Mutating an antibody Fv against a Microscilla helicase

The target was a helicase from Microscilla, possibly just one domain of it. The site combined a loop near its N-terminus with neighboring helices.

Target sequence: MQSGGAIPVGAAWKQSFEALKAFNEEHGHFRLSKKQPRQKGLSHWVDHQRACFKKGILSTVKINLLNSIGFVWNPPKIKKTN

Starting Fv: VH: EVQLVESGGGLVQPGGSLRLSCAASGFDLIFYAIHWVRQAPGKGLEWVGWIYLLWGTTDYADSVKGRFTISADTSKNTAYLQMNSLRAEDTAVYYCARENDGLDYWGQGTLVTVSS VL: DIQMTQSPSSLSASVGDRVTITCRASQDIGIYLAWYQQKPGKAPKLLIYSASHLQSGVPSRFSGSGSGTDFTLTISSLQPEDFATYYCQQSEDKLLTFGQGTKVEIK

Folding the sequences together gives this model.
Amino acid sequence: MQSGGAIPVGAAWKQSFEALKAFNEEHGHFRLSKKQPRQKGLSHWVDHQRACFKKGILSTVKINLLNSIGFVWNPPKIKKTN
Amino acid sequence: EVQLVESGGGLVQPGGSLRLSCAASGFDLIFYAIHWVRQAPGKGLEWVGWIYLLWGTTDYADSVKGRFTISADTSKNTAYLQMNSLRAEDTAVYYCARENDGLDYWGQGTLVTVSS
Amino acid sequence: DIQMTQSPSSLSASVGDRVTITCRASQDIGIYLAWYQQKPGKAPKLLIYSASHLQSGVPSRFSGSGSGTDFTLTISSLQPEDFATYYCQQSEDKLLTFGQGTKVEIK
């Protein structure tokens, strides 16, 4: 299912969504690092989407778009190495 | 609550410069595009340009390209419109607006008058 | 650039009337169209985004329809507070454009 045409979201949100989709296609997951400069902004954007989802203020269209790429709303915690 | 407040409007001579501010509260500026829209007295709405700071994206209407610059300061949660080489046709109320699928929140506007 | 043409440029109507305003794009813009209401001395207010999605807090008498080049804003039963100027706006291109406006006046 390629792009089907118009997506009812603003251009700014779409830009970030497409970056996340590309990340997932390349890496097979959504675990971005805030310590890697090229991932930091997208990692913060992802945190913001999860926060909006938890607060109930993320639109249904945006929720459906993120679900369509297999987005994980509550990722498991990563174990720290001692 | 989401609010946008423009400031910095005033009277300026042709060829002059002016900097407008758009102070945002109730949301983090970095995650939303901020648009500038102007309205000349008795006229319709005209899009001026936008910034999406997360990606460093800006674009401008042809009528202002090369003369106006949009920037933002995340530490102050404020966007700016730097207007140079002002012309009489730039006289308008200038609004800033947040994009969230449409321009869902607007400031009250600030008047810029370009006159001799 | 995408030009947006509204029809009519003005209209007179009575409270309770069904009002229809149209907006035509110079090229296919999909569903990337918004409608705004503006009263004198006030900032515009978003009514409809993405052609047909009602913004939160906007009364259900407002509706939008269309895709491609032809779009319609409908007010099913005009109220006294609906006398205003209405603008369409395309966002398909990164260079946004507004229609020229439609003034809705009391008859």

Numbering runs sequentially along each chain, not by an antibody scheme. All structures and effects here were computed and may not reflect real binding. Each mutant was compared with the baseline, the best design up to that point.

The first mutant changed heavy-chain phenylalanine 31 to leucine, light-chain glycine 30 to tyrosine and light-chain glutamate 92 to tyrosine. Only Phe31 had steady contacts, against target His44, Trp45 and His48. Taken as a set, the mutations appeared to favor predicted binding, and this became the baseline. Leu31 covered the same patch, Tyr30 grazed target Ala6, and Tyr92 made no lasting contact. Heavy-chain Tyr52 lost a backbone hydrogen bond to target Ala12. These contacts did not clearly explain the gain.

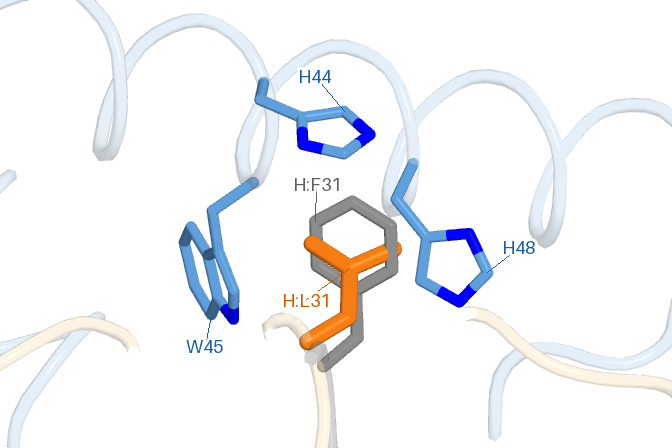
Heavy-chain phenylalanine 31 to leucine beside target His44, Trp45 and His48, with the old side chain gray, the new one orange and target residues blue. Throughout, dashed lines are the polar contacts of just the one model drawn; the discussion ignores those that don't recur across predictions.

Next came heavy-chain leucine 31 to tyrosine, tyrosine 32 to histidine and tyrosine 52 to arginine. Leu31 had covered that patch, Tyr32 had hydrogen-bonded to target His48, and Tyr52 had contacted target Ala12, Gln15 and Ser16. Computationally, this mutant bound far less favorably than the baseline. No reliable complex emerged, so the cause remained unclear.

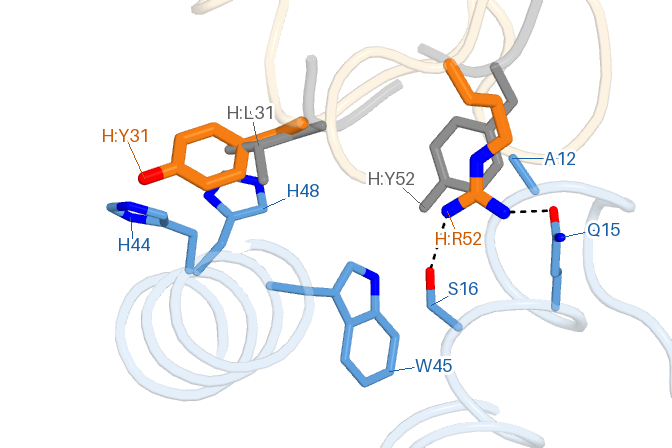
Heavy-chain tyrosine 52 to arginine and leucine 31 to tyrosine, with target Ala12, Gln15, Ser16, His44, Trp45 and His48.

Heavy-chain tryptophan 55 to asparagine was paired with light-chain serine 50 to tryptophan. Trp55 had lain across target Gln15, Ser16, Ala19 and Leu42, hydrogen-bonding to Ser16, while Ser50 touched target Pro8. With these mutations, the modelled binder held the target far less firmly. Its placement was uncertain, and either lost ring surface or crowding at Pro8 could have been responsible.

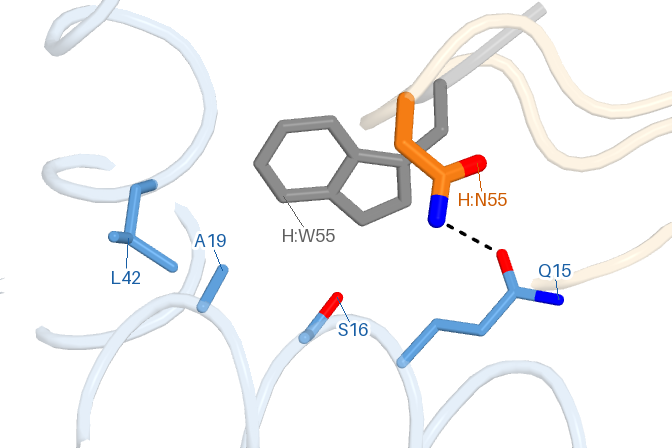
Heavy-chain tryptophan 55 to asparagine, with target Gln15, Ser16, Ala19 and Leu42.

Light-chain tyrosine 32 to tryptophan replaced a residue that touched target Ala6 and hydrogen-bonded to the Ile7 backbone. The predicted association seemed to deteriorate. Trp32 kept that bond and spread along target Ile7 through Gly10, but heavy-chain Trp55, Glu99 and Asp101 each lost contact area or bonding. The larger ring may have unsettled the heavy chain's fit.

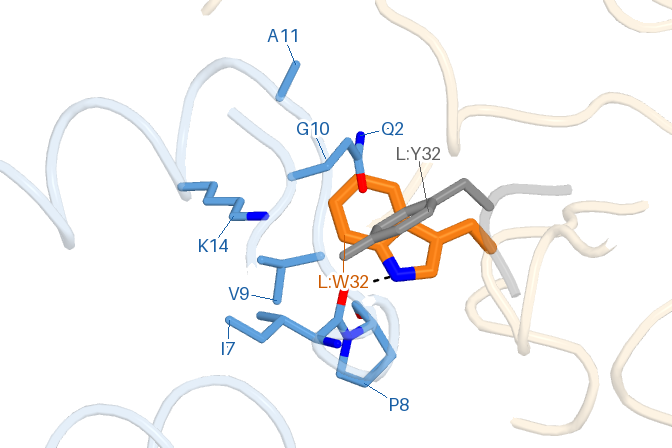
Light-chain tyrosine 32 to tryptophan, with target Ile7, Pro8, Val9 and Gly10.

Another mutant combined heavy-chain aspartate 101 to asparagine with light-chain tyrosine 30 to glutamate and isoleucine 31 to phenylalanine. Asp101 had contacted target Val9 and Gly10 and formed a salt bridge with Lys62. Tyr30 had brushed target Ala6, and Ile31 had rested on Ala6 and Pro8. Together, the mutations appeared to strongly disfavor predicted binding. No dependable pose resulted. Losing the charge opposite Lys62 was one plausible cause.

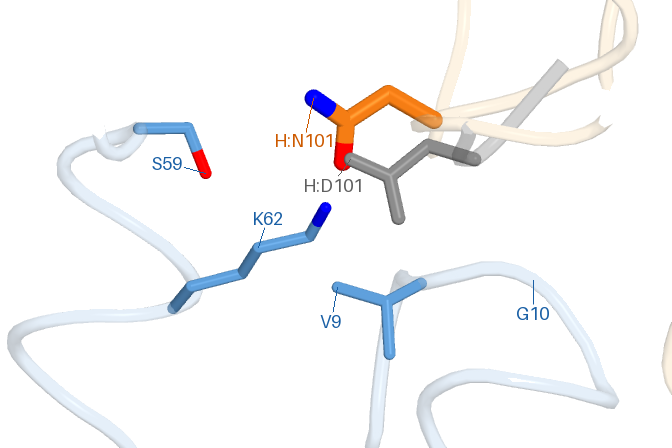
Heavy-chain aspartate 101 to asparagine, with target Val9, Gly10, Ser59 and Lys62.

Light-chain tyrosine 32 to isoleucine again altered the contact with target Ala6 and Ile7. Computationally, this mutant bound more favorably and became the baseline. Ile32 settled on target Pro8 and Val9. Heavy-chain Tyr52 gained a hydrogen bond to target Trp45, and heavy-chain Asp101 gained one to target Ser59 while leaving Val9. Heavy-chain Glu99 lost its backbone bonds to target Ala11 and Ala12. A smaller side chain probably let the Fv seat differently.

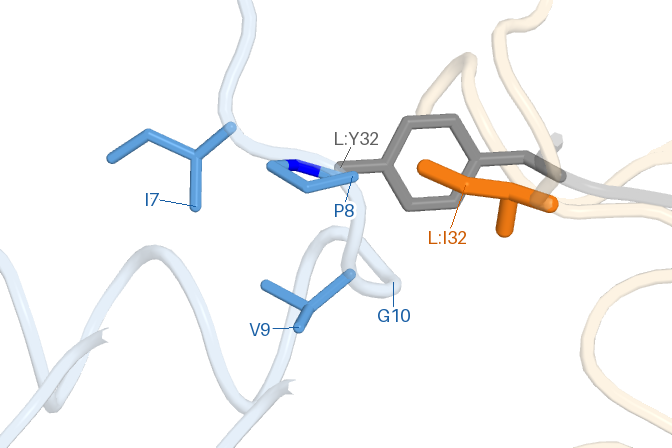
Light-chain tyrosine 32 to isoleucine, with the old binder laid onto the new pose beside target Ile7 through Gly10.

Heavy-chain aspartate 28 to arginine and tyrosine 52 to aspartate then accompanied light-chain isoleucine 32 to leucine. Asp28 by now hydrogen-bonded to target His44, Tyr52 bonded to target Ser16 and Trp45, and Ile32 covered target Pro8 and Val9. The binder was predicted to hold the target much less firmly. It found no convincing pose, perhaps because the heavy-chain mutations disrupted those bonds.

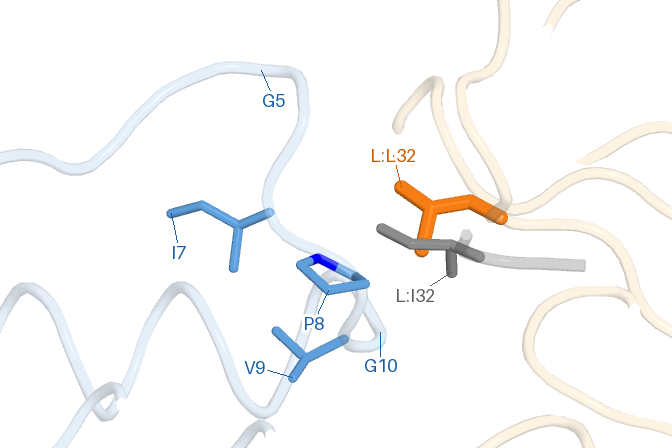
Light-chain isoleucine 32 to leucine, with target Ile7, Pro8, Val9 and Gly10.

Heavy-chain aspartate 101 to serine changed the partner of target Ser59 and Lys62. The modelled association seemed to deteriorate sharply, leaving no trustworthy complex. Serine is short and neutral, and the neutral asparagine had also been in a poorly scoring mutant, so the negative charge probably mattered.

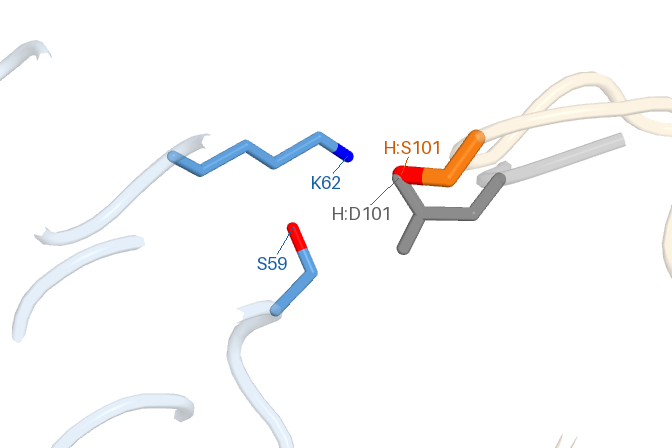
Heavy-chain aspartate 101 to serine, with target Ser59 and Lys62.

The next mutant carried heavy-chain isoleucine 30 to valine, tyrosine 32 to phenylalanine and tyrosine 52 to phenylalanine. Ile30 had skimmed target His44, Tyr32 had bonded to target His48, and Tyr52 to target Ser16 and Trp45. As a group, these appeared to disfavor predicted binding. Val30 lost touch, Phe32 still leaned on His48, and Phe52 retained only target Ala12. The missing hydroxyls likely contributed, though neither was tested separately.

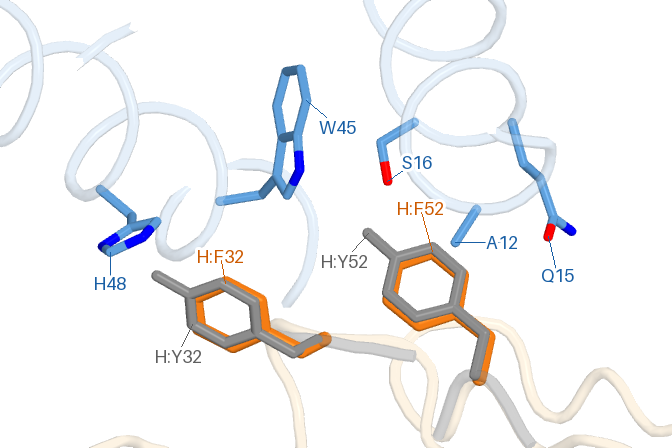
Heavy-chain tyrosines 52 and 32 to phenylalanine, with target Ala12, Gln15, Ser16, Trp45 and His48.

Heavy-chain leucine 54 to aspartate came with light-chain tyrosine 92 to tryptophan. Leu54 had nestled against target Gly41 and Trp45, while Tyr92 by then grazed target Ala6. Computationally, this mutant bound much less favorably. Its pose was unresolved. Burying a charge against that nonpolar surface could be costly, although Trp92 could not be excluded as a cause.

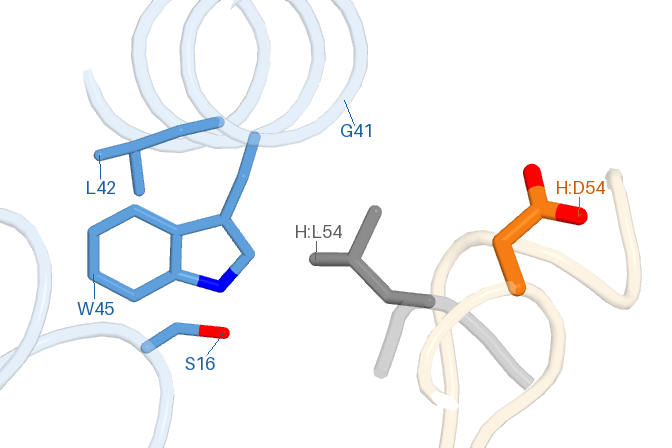
Heavy-chain leucine 54 to aspartate, laid onto the earlier design's pose beside target Ser16, Gly41, Leu42 and Trp45.

Heavy-chain aspartate 28 to serine altered the hydrogen-bond partner of target His44. With this mutation, the modelled binder held the target far less firmly. Ser28 made no stable contact, suggesting that the carboxylate's reach or charge was important.

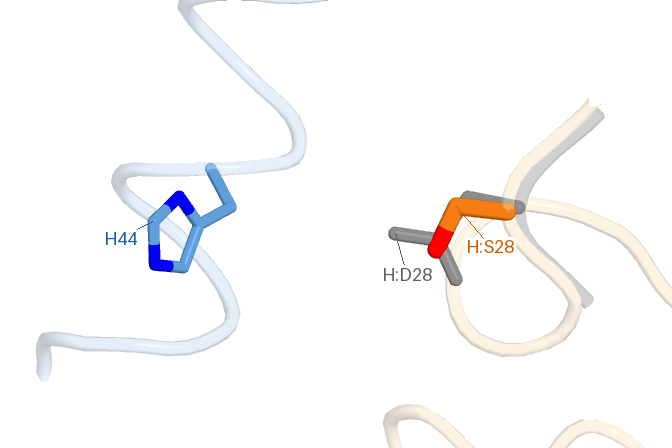
Heavy-chain aspartate 28 to serine, with target His44.

Light-chain isoleucine 32 to leucine returned, now with light-chain lysine 94 to arginine. Ile32 had covered target Pro8 and Val9, and Lys94 had only just reached target Ala11. The predicted association seemed to improve, and this became the baseline. Leu32 kept the same partners, while Arg94 lay more fully against Ala11. That closer fit may have helped, but the mutations' effects could not be separated.

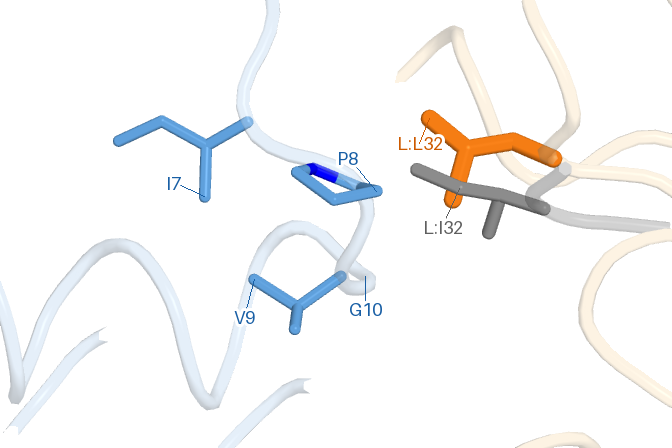
Light-chain isoleucine 32 to leucine, with target Ile7 through Gly10.

Heavy-chain tyrosine 52 to isoleucine replaced a ring that rested on target Ala12 and Gln15 and hydrogen-bonded to Ser16 and Trp45. Taken on its own, it appeared to strongly disfavor predicted binding. Ile52 kept the packing without the bonds. Heavy-chain Asp28 also lost its bond to target His44, and heavy-chain Tyr32 stopped packing against target His48. As with phenylalanine, nonpolar contact alone seemed insufficient.

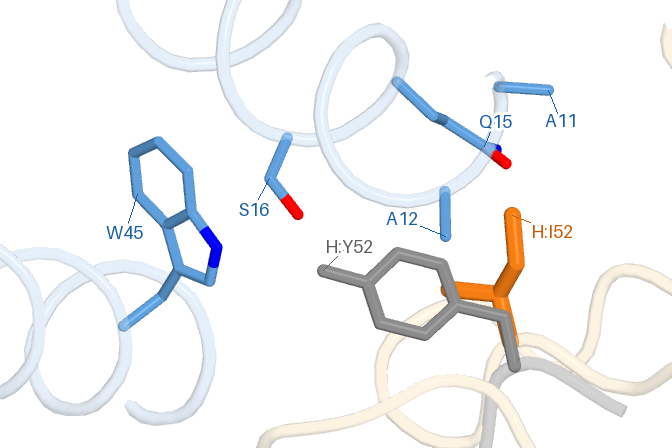
Heavy-chain tyrosine 52 to isoleucine, with target Ala12, Gln15, Ser16 and Trp45.

Heavy-chain tyrosine 32 to arginine was combined with light-chain leucine 32 to isoleucine and arginine 94 to histidine. The old residues had contacted target His48, the Pro8 and Val9 pair, and Ala11, respectively. Computationally, this mutant bound far less favorably and could not be placed reliably. Isoleucine had been accommodated earlier, making the other mutations likelier causes.

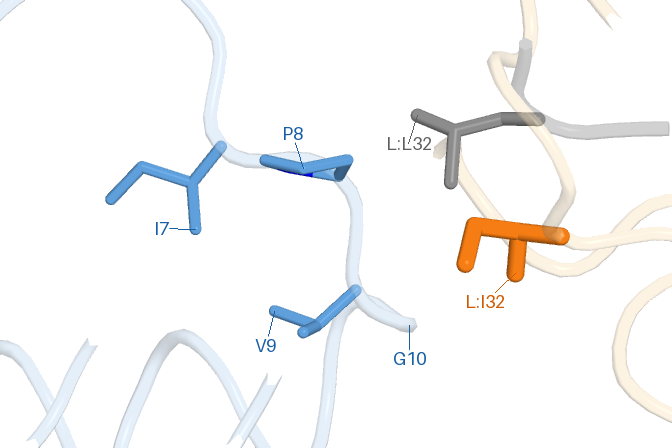
Light-chain leucine 32 to isoleucine, with target Ile7 through Gly10.

Heavy-chain tryptophan 55 to leucine was tried with light-chain tyrosine 30 to glutamate. Trp55 had spanned target Gln15, Ser16, Ala19 and Leu42, and Tyr30 now rested on target Ala6. The binder was predicted to hold the target much less firmly. Glu30 still touched Ala6, but Leu55 reached only Gln15. Heavy-chain Leu31 and Tyr52 also slipped off target Trp45 and Gln15, respectively. Leucine, like asparagine, was probably too small to replace the indole.

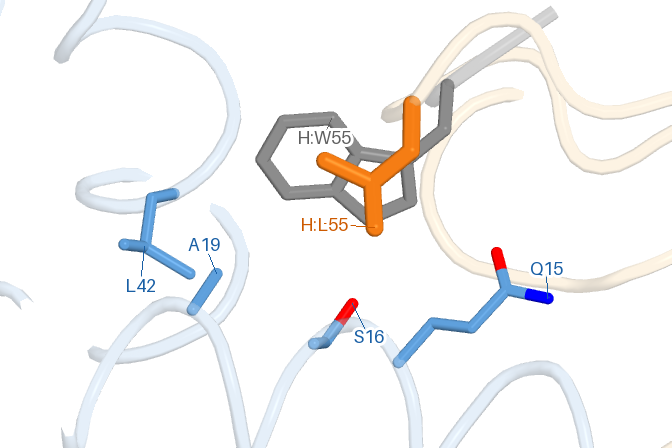
Heavy-chain tryptophan 55 to leucine, with target Gln15, Ser16, Ala19 and Leu42.

Light-chain tyrosine 30 to glycine and leucine 32 to asparagine changed the residues covering target Ala6, Pro8 and Val9. The predicted association seemed to hold, and the baseline stayed. Gly30 made no steady contact and Asn32 touched only Pro8, suggesting that this edge tolerated lighter packing.

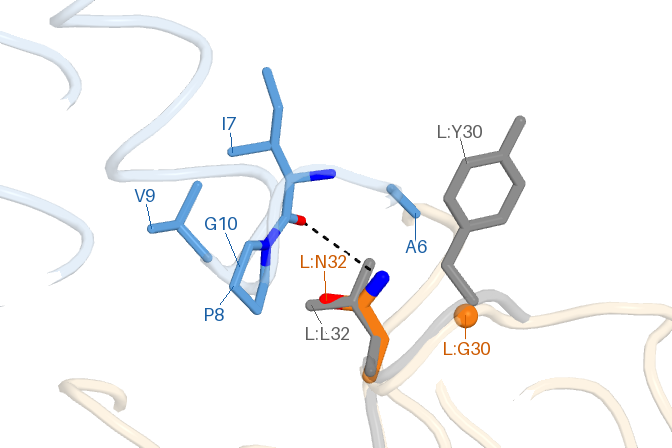
Light-chain leucine 32 to asparagine and tyrosine 30 to glycine, with target Ala6 through Gly10.

The best design therefore carried heavy-chain Leu31 and light-chain Tyr30, Leu32, Tyr92 and Arg94. It was predicted to bind far better than the starting Fv, with a confidently modelled interface.

Final Fv: VH: EVQLVESGGGLVQPGGSLRLSCAASGFDLILYAIHWVRQAPGKGLEWVGWIYLLWGTTDYADSVKGRFTISADTSKNTAYLQMNSLRAEDTAVYYCARENDGLDYWGQGTLVTVSS VL: DIQMTQSPSSLSASVGDRVTITCRASQDIYILLAWYQQKPGKAPKLLIYSASHLQSGVPSRFSGSGSGTDFTLTISSLQPEDFATYYCQQSYDRLLTFGQGTKVEIK

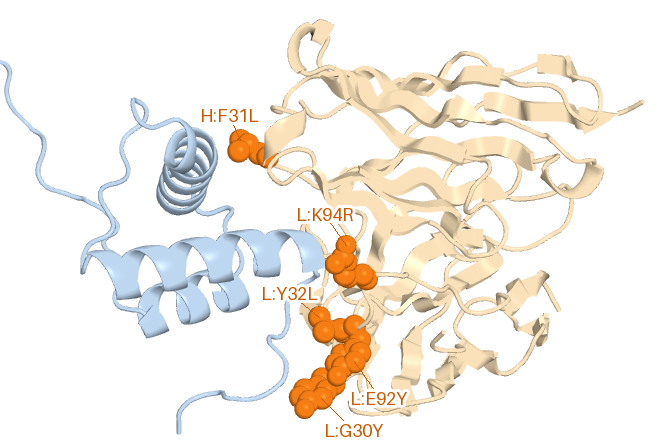
The final complex, with the target pale blue, the binder pale orange and side chains that differ from the start as orange spheres.

Overall, the predictions favored an interface carried by the heavy chain. Single mutations supported aspartate at 28 for target His44, aspartate at 101 for target Ser59 and Lys62, and tyrosine at 52 for target Ser16 and Trp45. Combined mutations pointed less directly to heavy-chain Trp55 across the helical surface, Tyr32 against target His48, and nonpolar residues at 31 and 54 around target Trp45. On the light chain, the predictions favored a modest side chain at 32, such as leucine or isoleucine, over target Pro8 and Val9, and possibly arginine at 94. They argued against a bulky ring at light-chain 32, shrinking heavy-chain Trp55, removing the heavy-chain tyrosine hydroxyls, or neutralizing either aspartate.